# Reading an Acidic Helical Surface: A Nanobody Against an ABC Transporter C-Terminal Domain

The target is the ABC transporter C-terminal domain-containing protein from Tepidimonas sp., and the binder is a nanobody, a single antibody domain that makes most of its contacts through three loops, CDR1 to CDR3. Every structure and every binding outcome below was computed, not measured, and would need experiments to confirm it.

Target sequence: TPSHPATDASAALPTPQRRLGYKERRELEALPGRIEALEAEQRTIEAELGNGTLYGRDPQRAQALAERHAAIEVALMEALERWEALDGWAREESRGSR

Starting binder sequence: QVQLQESGGGLVQAGGSLRLSCAASGSMDDFYRMGWYRQAPGKEREQVAGILSSGSTHYADSVKGRFTISRDNDTVYLQMNSLKPEDTAVYYCAALLRKGESSLRFESYWGQGTQVTVSS

This is the structural model for those sequences.
Amino acid sequence: TPSHPATDASAALPTPQRRLGYKERRELEALPGRIEALEAEQRTIEAELGNGTLYGRDPQRAQALAERHAAIEVALMEALERWEALDGWAREESRGSR
Amino acid sequence: QVQLQESGGGLVQAGGSLRLSCAASGSMDDFYRMGWYRQAPGKEREQVAGILSSGSTHYADSVKGRFTISRDNDTVYLQMNSLKPEDTAVYYCAALLRKGESSLRFESYWGQGTQVTVSS
Repeated sequence: TPSHPATDASAALPTPQRRLGYKERRELEALPGRIEALEAEQRTIEAELGNGTLYGRDPQRAQALAERHAAIEVALMEALERWEALDGWAREESRGSR
Repeated sequence: QVQLQESGGGLVQAGGSLRLSCAASGSMDDFYRMGWYRQAPGKEREQVAGILSSGSTHYADSVKGRFTISRDNDTVYLQMNSLKPEDTAVYYCAALLRKGESSLRFESYWGQGTQVTVSS
């Protein structure tokens, strides 16, 4: 049974290679753009909430923006986790030539 | 270039606690996310916990309320309480750095893993 305390290069060989399917590879290519779009929306929300006048002028909109901001944080975490997982598998796949 | 080194794994009785550490060597100024994954024998690697550079945290449902991720400078920790035999796995630290401005790039780095074994 491979247990993997990682100080020995031969004992640290990655799990058997899993290959990205075509759909997964397309997803990996698309994730940076999705992350960038979420970040841009987040910056826009932060700017609108940060000037301080919206809470007095339109408190319902301010609350909706705060809720959207929180949802963006969740979406970003999920996209980054997905990207990490897919990129990790892609790098394991490419190391086979050594 | 960033290298990650996990520590803190070991053998523990069910109900016990362990604290994993992941120390980064190299510049982490560009880090965006650090987190923990685990892989049990015969299973695919799964996300356990993550922390963004903003401080936001996220946990897999199976560990919510029992595990806590935290960060101090270039070290991330995973406090694991109320451990169950099902938590037995090799735990991996991962870091995601954001590089470049005009051509957005993400670079991921992975540690070699630390074994956690929870006996019943």

Residue numbers simply count along each chain, so they differ from standard antibody numbering.

The chemical problem is a mixed surface. The site lies on target helices and is crowded with acids: E36, E39, E73, E78, E81, E84 and D87. Between them sit nonpolar side chains, namely I35, L76, M77, L80 and W83. A binder must answer the negative charge while also covering the greasy patches. At each step below, one edit was made to the parent sequence, meaning the best design so far, and the result was compared with that parent. It is worth guessing each outcome from the chemistry before reading on.

## Step 1: S56→G

Probably, S56→G left the binder holding the target less tightly. S56 sits in CDR2, where its small polar side chain hydrogen-bonded to target E73 and packed against it. Glycine has no side chain to do either. The model found no reliable placement for the variant, so its new contacts cannot be read. The likely reason is the lost partner for E73. The parent sequence kept S56.

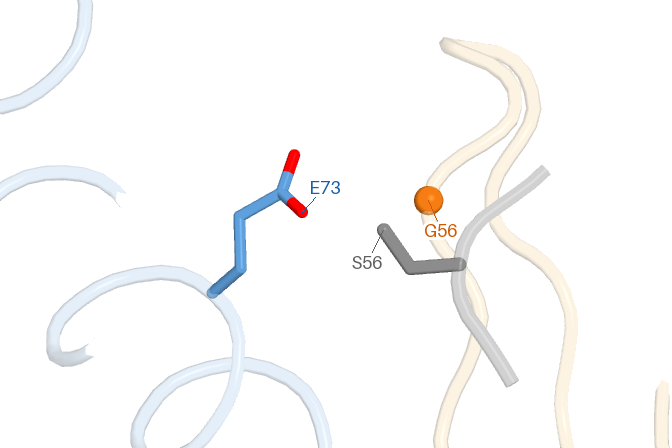
Close-up of S56→G beside target E73, with the old side chain in gray, the new one in orange and the target's residue in blue. In every panel, a dashed line is a polar contact in that particular model; the discussion ignores those that don't recur across predictions.

## Step 2: L52→R

Scoring of L52→R against the target placed it below the parent sequence in predicted binding. L52, also in CDR2, packed on target M77. Arginine might seem a natural choice near so many acids, but it is long and charged, and M77 is nonpolar. That mismatch may explain the result, although the variant had no dependable pose from which to check it. L52 stayed.

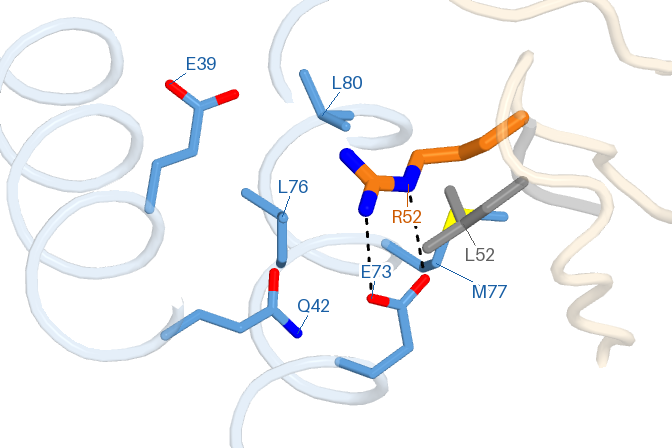
Close-up of L52→R with target residues E39, Q42, E73, L76, M77 and L80.

## Step 3: R33→N

With R33→N introduced into the binder, binding to the target was predicted to weaken greatly. R33 in CDR1 was a central contact of the parent sequence: it formed salt bridges with target E81 and E84 and packed on M77, L80, E81 and E84. Asparagine is shorter and uncharged, so it cannot form a salt bridge. Losing the positive charge between two acids is the probable cause, though no trustworthy pose was obtained for the variant. R33 was retained.

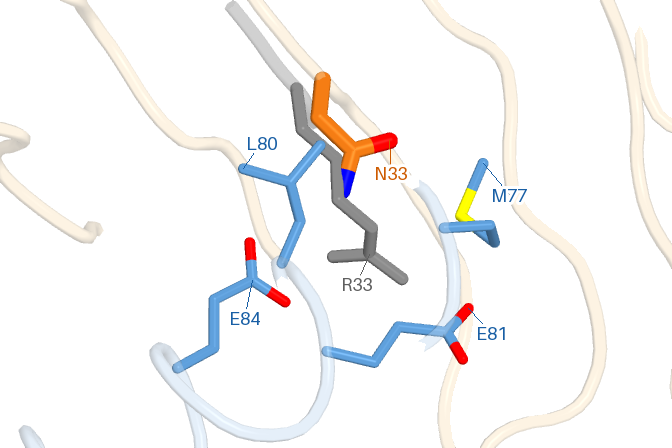
Close-up of R33→N with target residues M77, L80, E81 and E84.

## Step 4: S108→E

Probably, S108→E left the binder holding the target much less tightly. S108 lies in CDR3, where its side chain hydrogen-bonded to target D87 and its backbone hydrogen-bonded to target R91. Glutamate brought a negative charge to a spot near D87 and E84, and repulsion between like charges is a reasonable inference. The model could not settle on a pose, so whether E108 reached R91 is unknown. The parent sequence was unchanged.

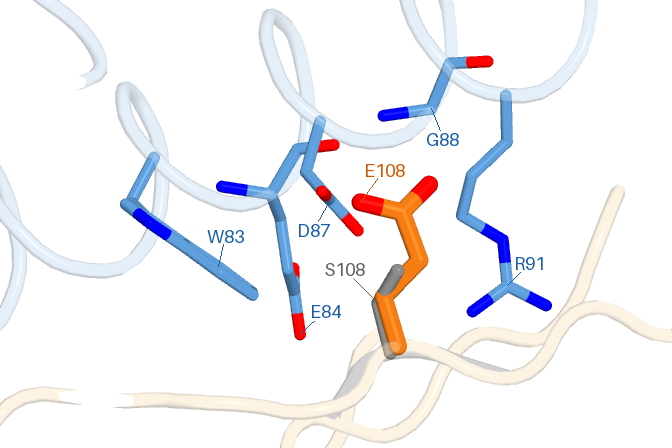
Close-up of S108→E, laid onto the earlier design's pose, with target residues W83, E84, D87, G88 and R91.

## Step 5: Y32→L

Scoring of Y32→L against the target placed it far above the parent sequence in predicted binding. Y32 in CDR1 had hydrogen-bonded to target E39 and packed on both E39 and L80. L32 gave up the contacts with E39 and kept the packing on L80. Elsewhere, binder A94 began to pack on E84, while R33 stopped packing there. A nonpolar side chain suits L80, which may be part of the reason, but the contacts alone do not account for so large a gain. Y32→L was carried forward into the new parent sequence.

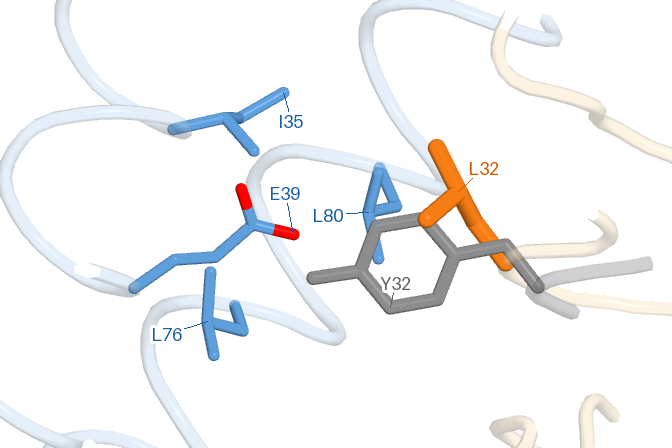
Close-up of Y32→L with target residues I35, E39, L76 and L80.

## Step 6: S54→I

With S54→I introduced into the binder, binding to the target was predicted to weaken. S54 in CDR2 hydrogen-bonded to target E73. I54 still touched E73, but only by packing, since its side chain cannot hydrogen-bond. The salt bridge between R33 and E81 also disappeared, while Y37 gained packing on target A85 and E44 on target R18. A nonpolar side chain facing an acid is a plausible weakness here. S54 remained in the parent sequence.

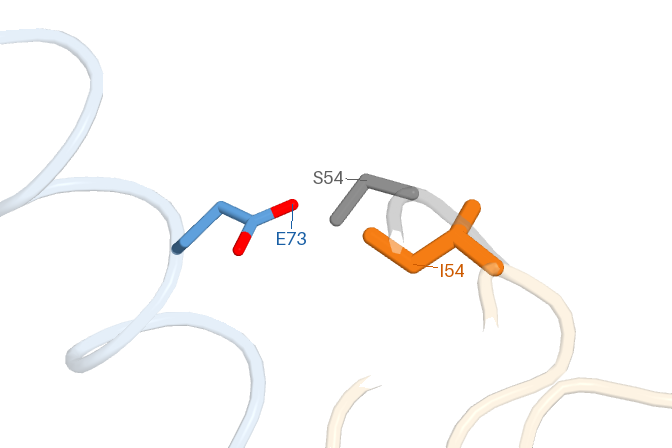
Close-up of S54→I beside target E73.

## Step 7: S56→N

Probably, S56→N left the binder holding the target less tightly. Unlike glycine at this CDR2 position, asparagine preserved the hydrogen bond to target E73. The losses came from its neighbors: R33 lost its salt bridge with E81, S54 its hydrogen bond to E73, and H58 its hydrogen bond to E81. New packing by R33 on E84, Y37 on A85 and E44 on R18 did not make up for this in the prediction. Asparagine is larger than serine, and that extra size may have disturbed the surroundings. S56 stayed.

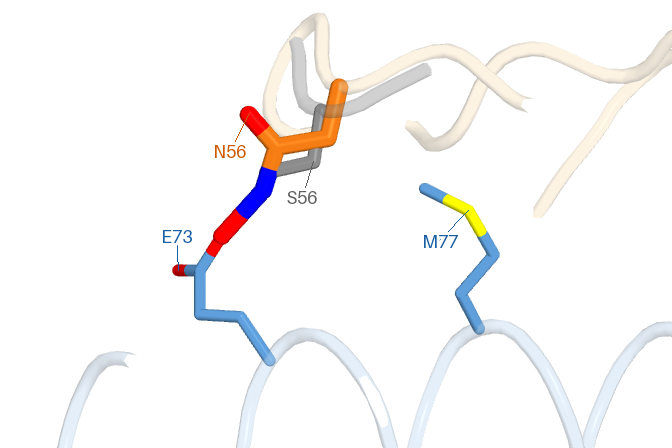
Close-up of S56→N with target residues E73 and M77.

## Step 8: H58→K

Scoring of H58→K against the target placed it above the parent sequence in predicted binding. H58 in CDR2 packed on target M77 and hydrogen-bonded to E81. K58 kept the packing on M77 and replaced the hydrogen bond with a salt bridge to E81. Lysine carries a full positive charge, whereas histidine is often neutral, so a stronger attraction to the acid is the likely reason. H58→K joined Y32→L in the parent sequence.

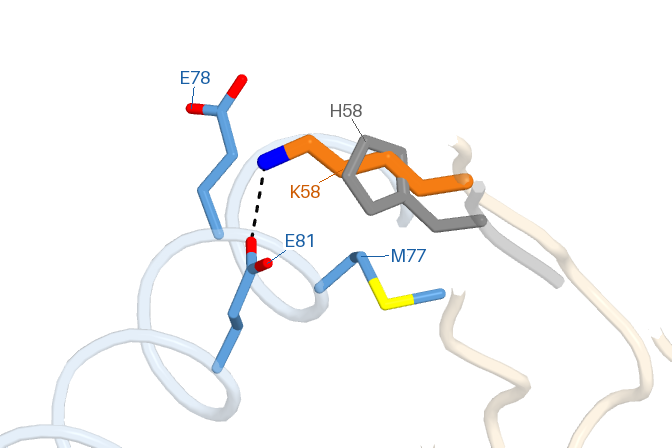
Close-up of H58→K with target residues M77, E78 and E81.

## Step 9: L52→G

With L52→G introduced into the binder, binding to the target was predicted to weaken. The packing of L52 on target M77 shrank to almost nothing, and K58 also lost its packing on M77, moving to E78 instead. R33 gained packing on E84, and Y37 on A85. The simplest inference is that M77 was left without nonpolar cover. L52 was kept.

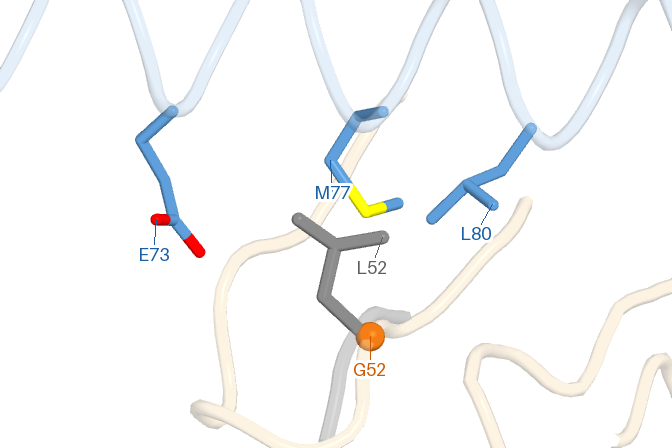
Close-up of L52→G with target residues E73, M77 and L80.

## Step 10: L52→E

Probably, L52→E left the binder holding the target much less tightly. E52 still packed on target M77, and its side chain added a hydrogen bond to the backbone of M77. However, S54 and S56 both lost their hydrogen bonds to E73. R33, Y37 and E44 gained packing on E84, A85 and R18 respectively. A negative charge on an already acidic surface probably cost more than the new hydrogen bond returned. The parent sequence held on to L52.

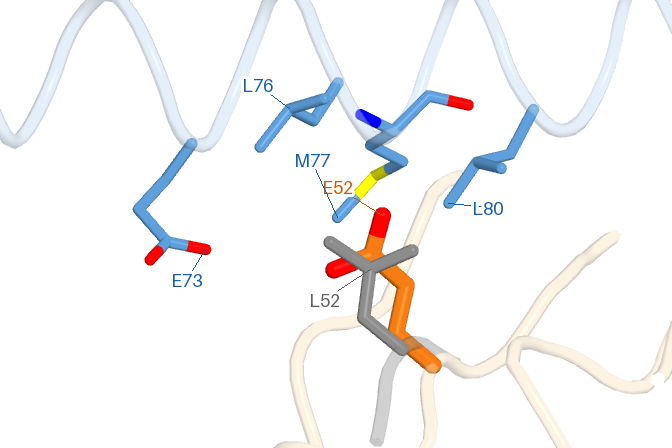
Close-up of L52→E with target residues E73, L76, M77 and L80.

## Step 11: S108→G

Scoring of S108→G against the target placed it about level with the parent sequence in predicted binding. The backbone hydrogen bond from this CDR3 position to target R91 survived, but the side-chain hydrogen bond to D87 was lost, as was the packing of L96 on E84. Since removing the side chain changed so little, serine's bond to D87 was probably worth little. The edit was not adopted, and S108 stayed.

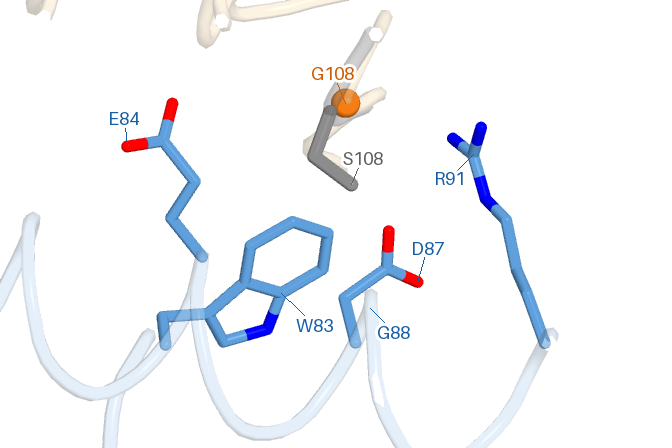
Close-up of S108→G with target residues W83, E84, D87, G88 and R91.

## Step 12: E107→Y

With E107→Y introduced into the binder, binding to the target was predicted to stay about the same. E107 in CDR3 made only marginal contact with target W83, and so did Y107. An aromatic ring might have been expected to cover tryptophan, but here it gained no real foothold, which fits the flat result. E107 was retained.

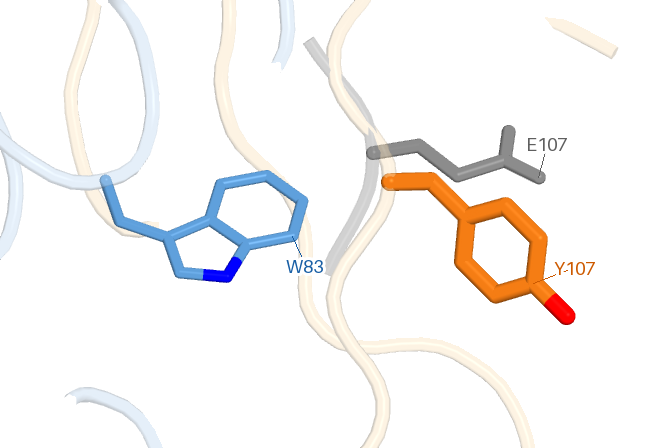
Close-up of E107→Y beside target W83.

## Step 13: L104→T

Probably, L104→T left the binder holding the target just as tightly. L104 in CDR3 packed on target P32 and E36, and T104 packed on the same two residues. The binder's pose shifted somewhat, and E44 gained packing on R18. Threonine is smaller and more polar than leucine, yet it seems able to fill the same role at this spot. The parent sequence kept L104.

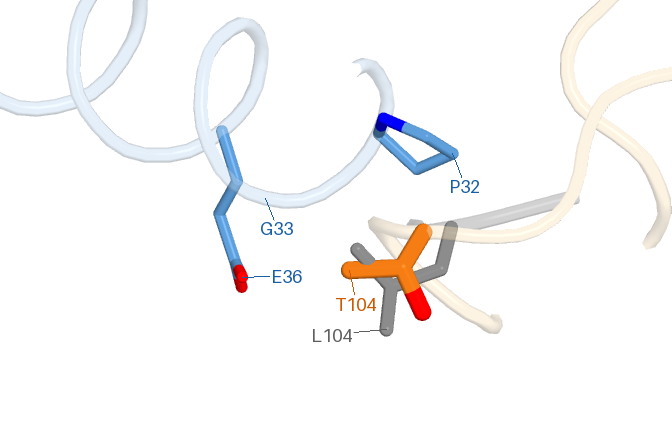
Close-up of L104→T with target residues P32, G33 and E36.

## Step 14: R98→H

Scoring of R98→H against the target placed it about level with the parent sequence in predicted binding. R98 in CDR3 formed a salt bridge with target E39, and H98 made a hydrogen bond to the same acid. New contacts appeared too: E44 packed on R18, S103 packed on E36, and S108 hydrogen-bonded to R91. Keeping a polar partner for E39 may be what preserved the predicted binding. R98 stayed in place.

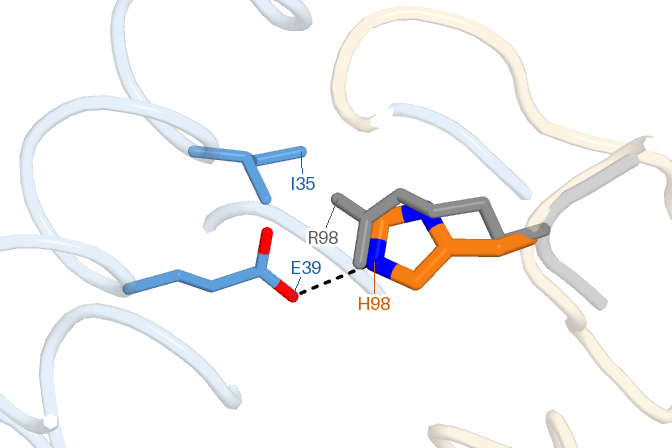
Close-up of R98→H with target residues I35 and E39.

## Step 15: S108→L

With S108→L introduced into the binder, binding to the target was predicted to improve. The hydrogen bonds to D87 and R91 were both lost, and L108 packed on target E84 instead. The pose shifted: R33 gained packing on E84 and K58 on E81, while Y37 lost its packing on E84 and its hydrogen bond to the backbone of E81, and R45 lost a salt bridge with E92. Leucine's greater nonpolar bulk may have helped, but the shift makes the cause uncertain. S108→L was carried forward with Y32→L and H58→K.

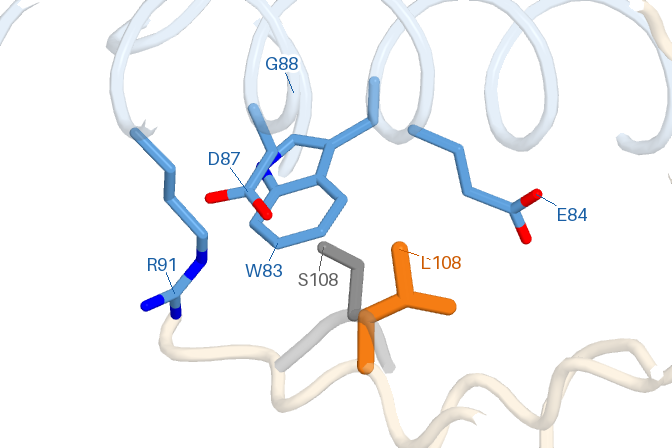
Close-up of S108→L with target residues W83, E84, D87, G88 and R91.

## Step 16: R98→L

Probably, R98→L left the binder holding the target much less tightly. The salt bridge between R98 and target E39 vanished, and L98 found no steady contact to replace it. Leucine cannot offer an acid either charge or a hydrogen bond, which is the likely reason. R98 was kept.

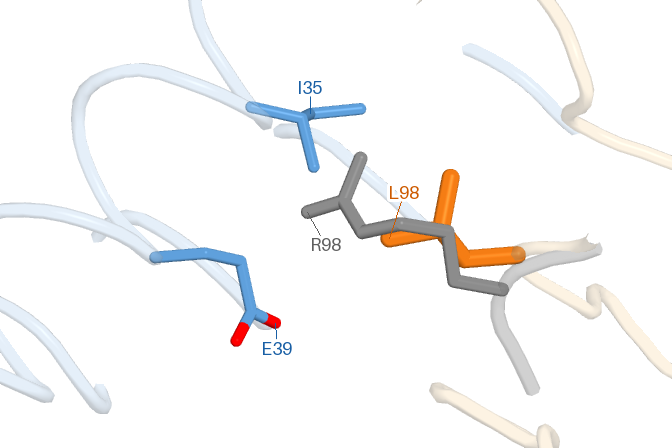
Close-up of R98→L with target residues I35 and E39.

## The best design

The overall best was the parent sequence from step 15, which carried Y32→L, H58→K and S108→L. Its predicted binding was far better than that of the starting design.

Best binder sequence: QVQLQESGGGLVQAGGSLRLSCAASGSMDDFLRMGWYRQAPGKEREQVAGILSSGSTKYADSVKGRFTISRDNDTVYLQMNSLKPEDTAVYYCAALLRKGESSLRFELYWGQGTQVTVSS

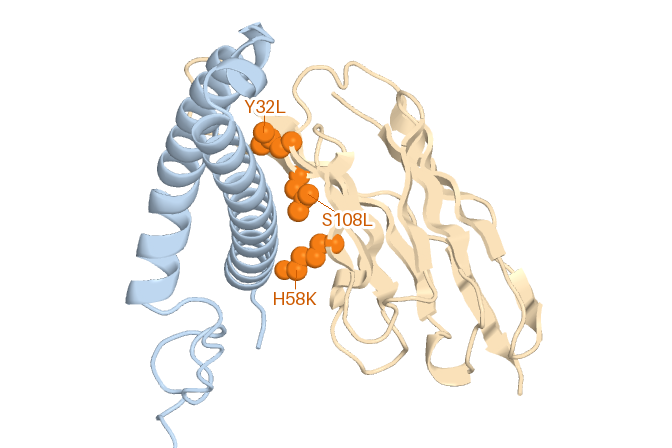
The whole final complex, with the target in pale blue, the binder in pale orange and the side chains that differ from the start as orange spheres.

## What this target wants from a binder

The predictions favor positive charge placed directly opposite the target's acids. R33 faced E81 and E84, and its replacement by asparagine was among the most damaging edits. At position 58, lysine was preferred to histidine opposite E81. Position 98 needed a polar partner for E39: arginine and histidine scored alike, while leucine did badly.

Nonpolar side chains belong where the surface is greasy. Leucine at 32 packed on L80, and leucine at 52 covered M77, where arginine, glycine and glutamate were all predicted to be worse. The arginine result is a useful warning that an acidic surface does not reward positive charge everywhere. Leucine was also favored at 108, though the accompanying shift in pose leaves the reason open.

Opposite E73, the predictions favor small serines at 54 and 56. Isoleucine at 54 was worse, as were both glycine and asparagine at 56, so a hydrogen bond to E73 was not sufficient by itself. Positions 104 and 107 tolerated the single change tried at each.

What to avoid most clearly is added negative charge: glutamate was strongly disfavored at both 52 and 108. L96 and F106 also packed on the target, including W83, but neither was varied, so their importance remains untested.